User: Which surface of this DinB family protein from Actinomycetes does my 77-residue minibinder cover?

Target: MTITDSCTKAELLASMDEQRRRIESVASVVDEIADLPTGVGTWTVRDTLCHLAVYYPEHEVDEQMAKLRRLAAAGSTNRRLDFDIDAANAERLRAYEGVPVSEILDIVTRARRRIRAEVEALDDAFLALPVAGTAWGDVVPVGRVVAESTCTHDEGHLDEIVRAVRAHDAALGAILS

Starting binder: SEEDREVAEDLQKRLQDGADAGSLDGVLVALATVPARFAKVQADVLEEFSEENPAFLKSQGVTAQDLENFADQQIQN

Backbone model:
């Protein structure tokens, strides 16, 4: 999914549906690929899926939406502060040490279904509000923030998985296309 | 709750350790690792930290509001 300036609710939902299809494809072969290195740092496919589970978990969706509304209210007063995101991500991965990958995928699926319901409840006027100081541009619409957090993040990490699997086994890679 | 208290104490220590070291990065990493369900706890701790460490904030060129907005933005990264 390519979202650059703004996106409609319909575009967001369509992209979320595509990423869900891709997650289901990964689930269909996960036992064969879970330990495969992705080439991104030291992460395996399992680590990437754990990151997706930690990123936006179902039981935090209400608070995540409240945070989004506070960010939108901050609007032009928000500013970007850079930090060691890799250190933060690595620390959060430990939440799922020892958890079976099938359970990780269930967690992701439930969270994304719940997030989709919240996105469907947003209106286009809210999505059009400007926010400054984001990782994705000096001033972007709220819709871009939503797209990055609910679609593009999953898409990027799923691309990493597909790339690694395709390099390892073309037949498995074709299933994940 | 006891879980809330544990999170608050851990966060307060990590923020103060960052400030004592002159490390904005340490402060931001501490904020970025707090799960969203503890947003109220995080906001309360961050407010007290900002009030108690004005020289640190000035030295880093950030305001208390900048840190509050950062904490909200992190669920989107």
């Amino acid at each position: 999914m390519t979202i650059t300036d703004s996106c409609t609710k319909a575009e967001l939902l369509a992209s979320m549906d595509e990423q869900r299809r891709r997650i289901e494809s990964v689930a269909s072969v996960v036992d064969e690929i879970a330990d495969l290195p992705t080439g991104v740092g030291t992460w395996t496919v399992r680590d990437t899926l754990c990151h997706l589970a930690v990123y936006y978990p179902e039981h935090e969706v209400d608070e995540q939406m409240a945070k989004l509304r506070r960010l939108a209210a901050a609007g032009s007063t928000n500013r970007r502060l850079d930090f060691d995101i890799d250190a933060a991500n690595a620390e959060r991965l430990r939440a799922y040490e020892g958890v079976p990958v099938s359970e990780i995928l269930d967690i992701v699926t439930r969270a994304r279904r719940r997030i989709r319901a919240e996105v469907e409840a947003l209106d286009d006027a809210f999505l059009a509000l400007p926010v400054a100081g984001t990782a994705w541009g000096d001033v972007v619409p709220v819709g871009r923030v939503v797209a990055e957090s609910t679609c593009t993040h999953d898409e990027g990490h799923l691309d990493e998985i597909v790339r690694a699997v395709r390099a390892h086994d073309a037949a498995l890679g074709a299933i994940l296309s | 709750s006891e879980e809330d208290r544990e999170v608050a104490e851990d966060l307060q220590k990590r923020l103060q350790d960052g400030a004592d070291a002159g490390s904005l990065d340490g402060v931001l990493v501490a904020l970025a690792t707090v799960p969203a369900r503890f947003a109220k706890v995080q906001a309360d701790v961050l407010e007290e930290f900002s009030e108690e460490n004005p020289a640190f904030l000035k030295s880093q060129g950030v305001t208390a509001q900048d840190l509050e907005n950062f904490a909200d933005q992190q669920i989107q990264n």

Expert: A helical face of the target, including E60, K67, R70 and E91, and the adjoining loop from T77 to D84. Binder helices 2 and 5 supply most of the contacts. All structures and binding effects here are computed, not measured in a laboratory.

User: Do the binder mutations L28→Y, V62→P and N69→T together weaken or strengthen its grip?

Expert: They greatly weaken the predicted grip, and no reliable placement emerges. L28 rests on target L81 and F83, while V62 and N69 are peripheral. Tyrosine might crowd that patch, or proline distort the binder's loop, but the effects are inseparable.

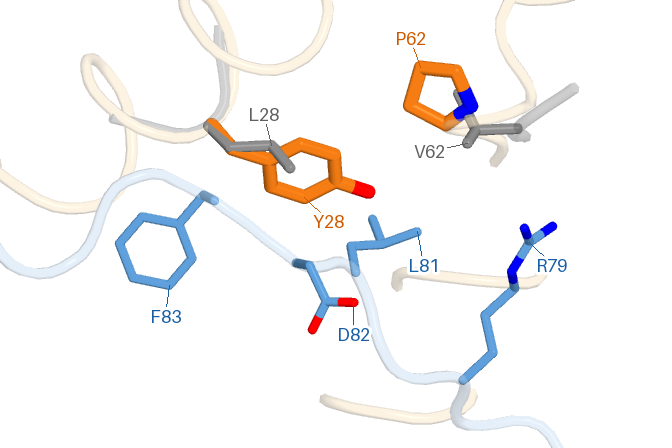
L28→Y and V62→P overlaid on the earlier pose near target R79, L81 and F83, with old side chains gray, new ones orange and target residues blue. The close-ups each come from a single predicted structure, whose polar contacts are dashed; some don't hold up in repeat predictions, and the text doesn't count them.

User: Does it bind better with D66→Y?

Expert: No, the prediction is far worse, again without a trustworthy pose. D66 in helix 5 forms a salt bridge with target R79, which neutral tyrosine cannot replace.

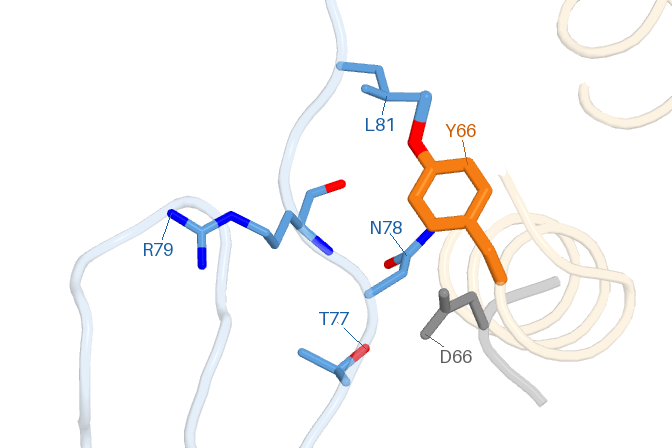
D66→Y near target N78, R79 and L81.

User: Is binding diminished in the N77→K variant?

Expert: No, it is predicted to be about the same. This terminal residue trades glancing contacts for a backbone hydrogen bond with target N89, apparently without net benefit.

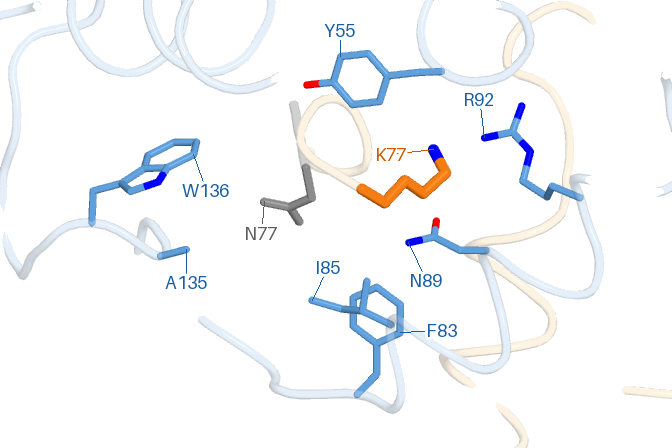
N77→K near target Y55, I85 and N89.

User: Will the target be bound less tightly after D72→N, Q73→R and Q74→S?

Expert: Yes, far less tightly in the model. In helix 5, N72 hydrogen-bonds to target R70 but loses the salt bridge. R73 gives up glutamine's contacts with target L71 and N78, while S74 gains a backbone hydrogen bond with target Q64. Making the binder more positive beside a basic surface may hurt, though no mutation is isolated.

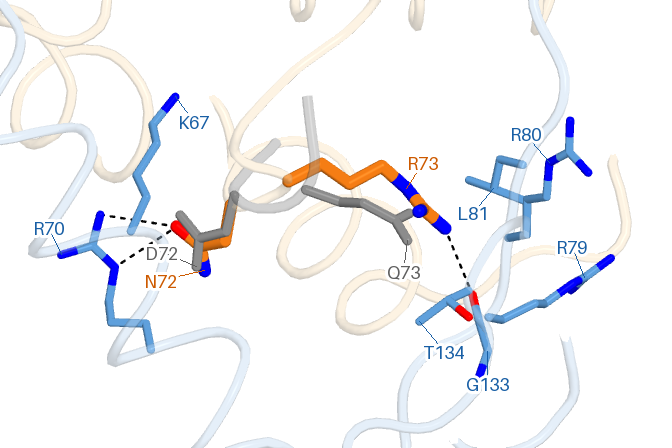
Q73→R and D72→N near target K67, R70 and R79.

User: Should I expect V29→S to leave binding intact, or change it?

Expert: Expect a large change for the worse. V29 in helix 2 leans against target D84, which serine only grazes. The smaller, polar side chain probably leaves the spot underfilled.

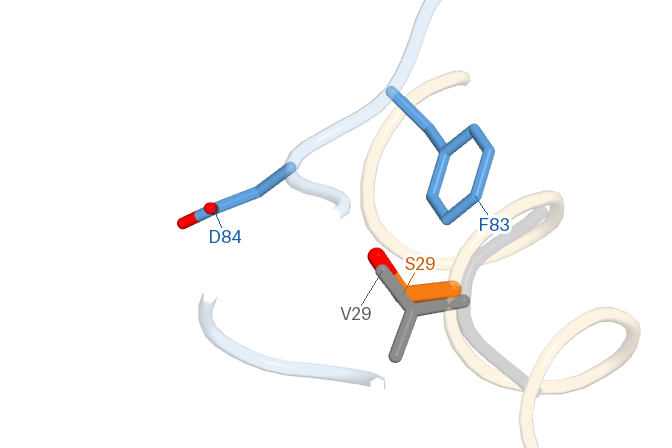
V29→S beside target F83 and D84.

User: Does A71→F weaken or strengthen the grip?

Expert: It weakens the predicted grip. This helix 5 position keeps its backbone hydrogen bond to target K67, and the ring adds contact there. The contacts don't explain the loss; phenylalanine may be too bulky.

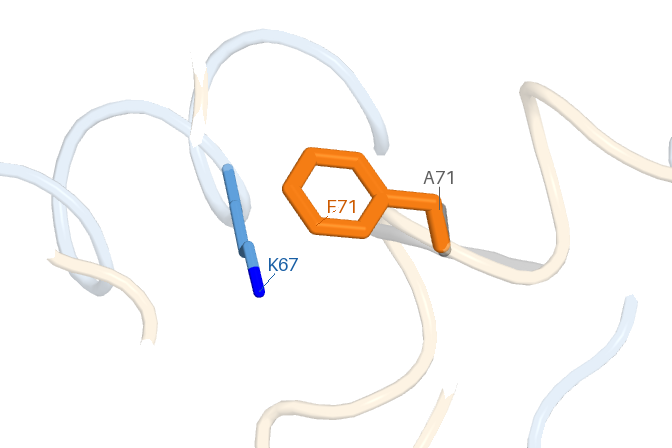
A71→F beside target K67.

User: Is binding better with G61→Y?

Expert: No, about the same computationally. This loop residue hydrogen-bonds to target R79 through the backbone either way, and the ring finds no partner.

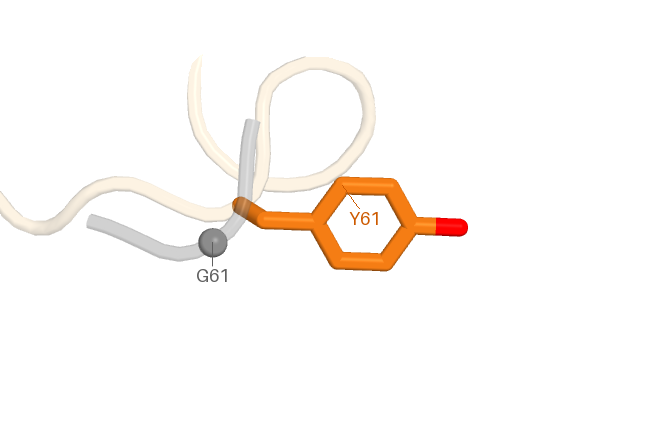
G61→Y, with no target residue close enough to draw.

User: Do T33→D, A71→I and Q73→L diminish binding?

Expert: Yes, predicted binding falls sharply, with no dependable pose. Aspartate would put negative charge near target E91, and leucine cannot make Q73's hydrogen bond to target N78. Isoleucine's share is unknown.

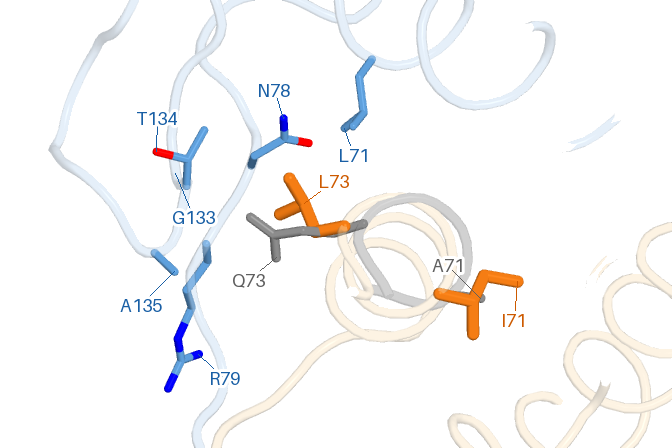
Q73→L and A71→I near target L71, N78 and R79.

User: Is the target held less tightly after F70→D, Q74→L and Q76→Y?

Expert: Yes, far less tightly in the prediction. F70 covers target L81 and F83; aspartate hydrogen-bonds to the L81 backbone but abandons F83. L74 makes little contact, and Y76 shifts from target W136 to I85. Lost hydrophobic packing is plausible, but blame can't be assigned.

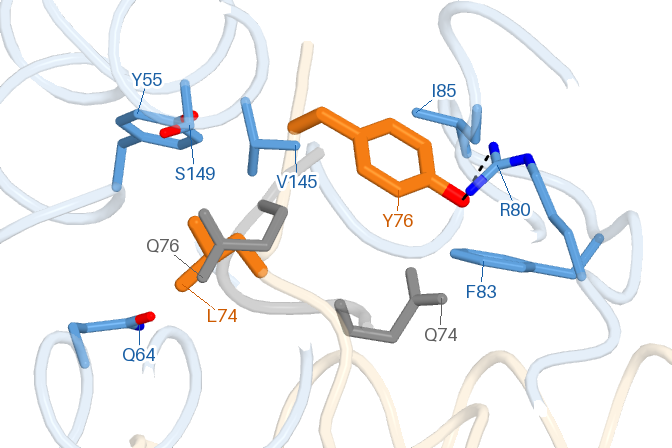
Q76→Y and Q74→L near target Y55, F83 and I85, with the old binder overlaid on the new pose.

User: Would R37→Q leave binding intact, or change it?

Expert: The model has it changing for the worse. In this loop position, glutamine retains the hydrogen bond to target H59 but loses the salt bridge to E60, suggesting that the charge matters.

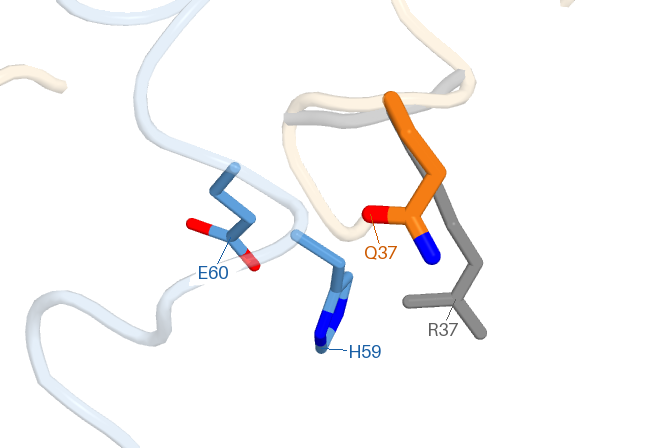
R37→Q beside target H59 and E60.

User: Does D72→T strengthen the grip or weaken it?

Expert: It is predicted to weaken it. Threonine still touches target R70, with a backbone hydrogen bond, but the salt bridge and the K67 contact disappear. As with asparagine earlier, the missing negative charge is a likely cost.

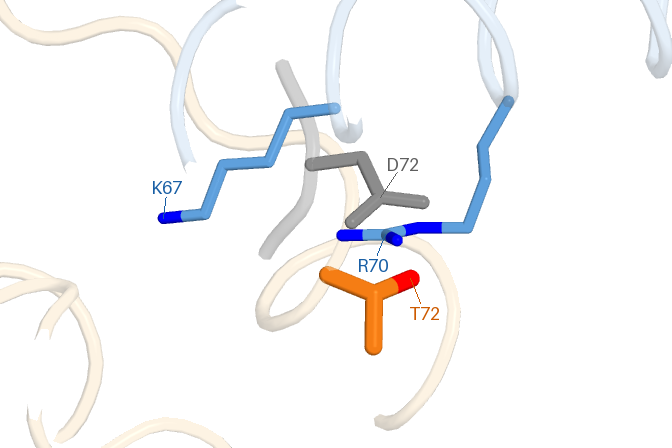
D72→T beside target K67 and R70.

User: Does the binder do better with A71→V?

Expert: Yes, predicted binding is better, and this variant replaces the starting design as the incumbent. The backbone hydrogen bond to target K67 persists, while binder D72 and I75 now reach target L71. Modest bulk may settle helix 5 in a way phenylalanine cannot.

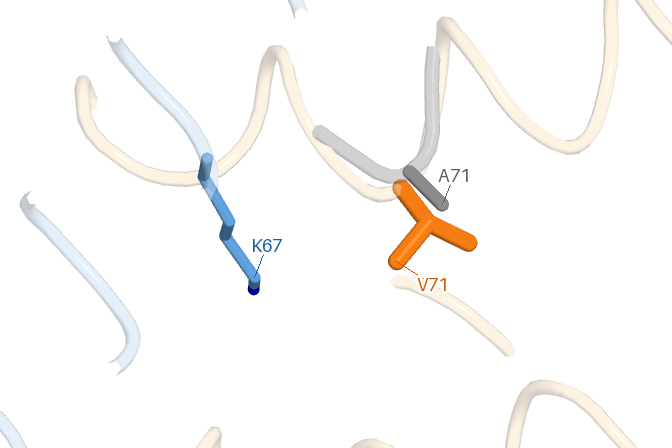
A71→V beside target K67.

User: Is the incumbent's binding diminished by T33→V?

Expert: No, it is essentially undiminished in the model. Valine resembles threonine in shape and meets the same target residues, A88, E91 and R92, so the hydroxyl seems dispensable. The incumbent stays.

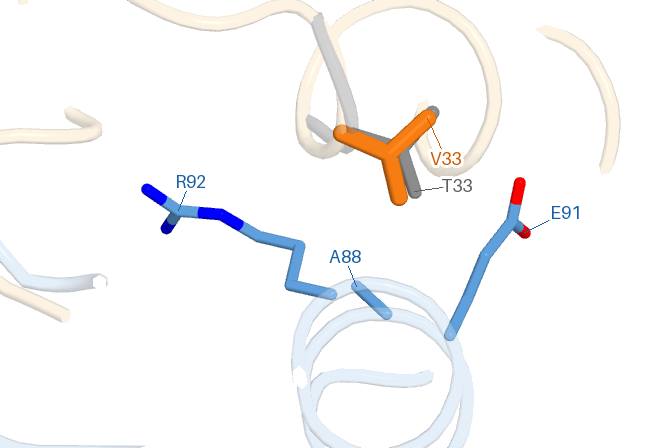
T33→V beside target A88, E91 and R92.

User: Will it bind less tightly with D25→N, T33→V and Q76→M?

Expert: No, more tightly by prediction, and all three carry forward. N25 in helix 2 keeps the hydrogen bond to target D84's backbone without the like-charge repulsion. M76 extends glutamine's contact with target W136 to T134 and V145, a largely nonpolar pocket, and binder I75 and N77 gain backbone hydrogen bonds. V33 keeps its contacts and is neutral alone, so the gain probably involves N25, M76 or both.

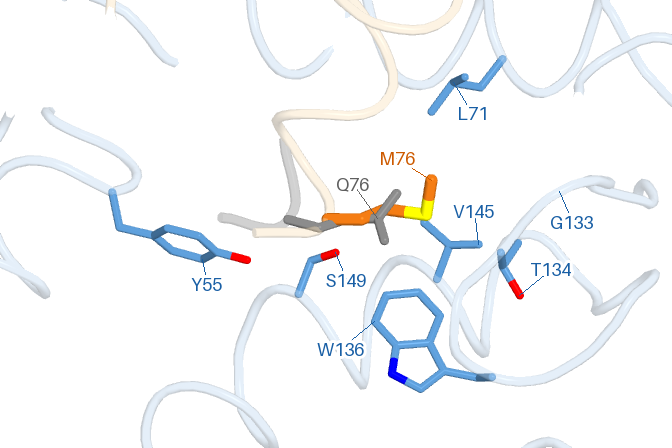
Q76→M near target T134, W136 and V145.

User: Should F70→H leave binding intact, or change it?

Expert: It should leave predicted binding about intact, and is not adopted. Histidine keeps a ring against target F83 but releases L81, which binder V62 picks up, perhaps compensating.

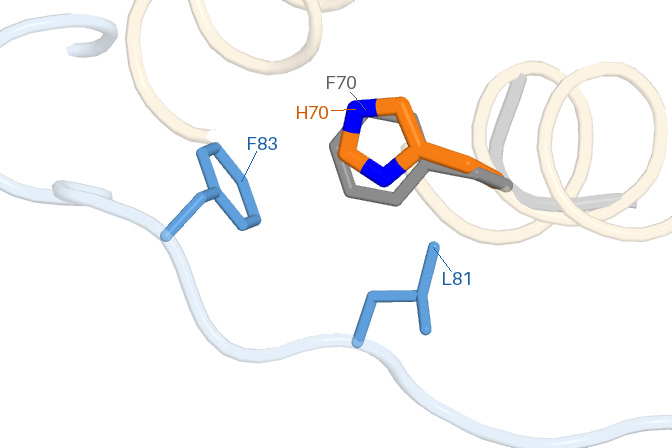
F70→H beside target L81 and F83.

User: Do A32→D, D66→Y and N77→M weaken or strengthen the grip?

Expert: They weaken the modelled grip greatly. D32 stays against target F83 and gains a salt bridge to R92, but Y66 loses the one to R79. M77 swaps backbone hydrogen bonds with target Y55 and H153 for nonpolar contacts. D66→Y is a suspect, being damaging alone in the starting design, though the others may contribute.

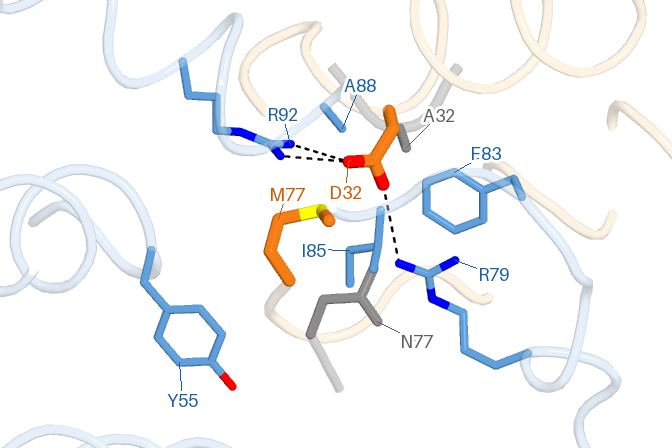
N77→M and A32→D near target Y55, F83 and R92.

User: Which design is best overall, and what does this target want?

Expert: The incumbent, carrying D25→N, T33→V, A71→V and Q76→M, has a confidently modelled interface and is predicted to bind far better than the start.

Final binder: SEEDREVAEDLQKRLQDGADAGSLNGVLVALAVVPARFAKVQADVLEEFSEENPAFLKSQGVTAQDLENFVDQQIMN

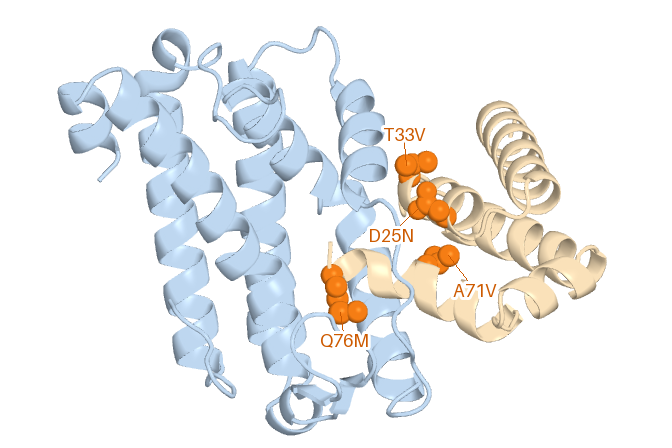
The final complex, with the target pale blue, the binder pale orange and changed side chains as orange spheres.

The predictions favor complementary charges: binder R37 against target E60, and aspartates at binder 66 and 72 against target R79 and R70. They favor valine at 29 and 71, and a ring at 70 over target F83, with L28 alongside covering L81 and F83. Binder 33 accepts threonine or valine. Neutral N25 beside target D84 and hydrophobic M76 against target W136 look favorable, though their support is joint.

Avoid neutralizing those salt bridges, shrinking V29 to serine or enlarging position 71 to phenylalanine. Tyrosine at 61 and lysine at 77 offer no predicted gain.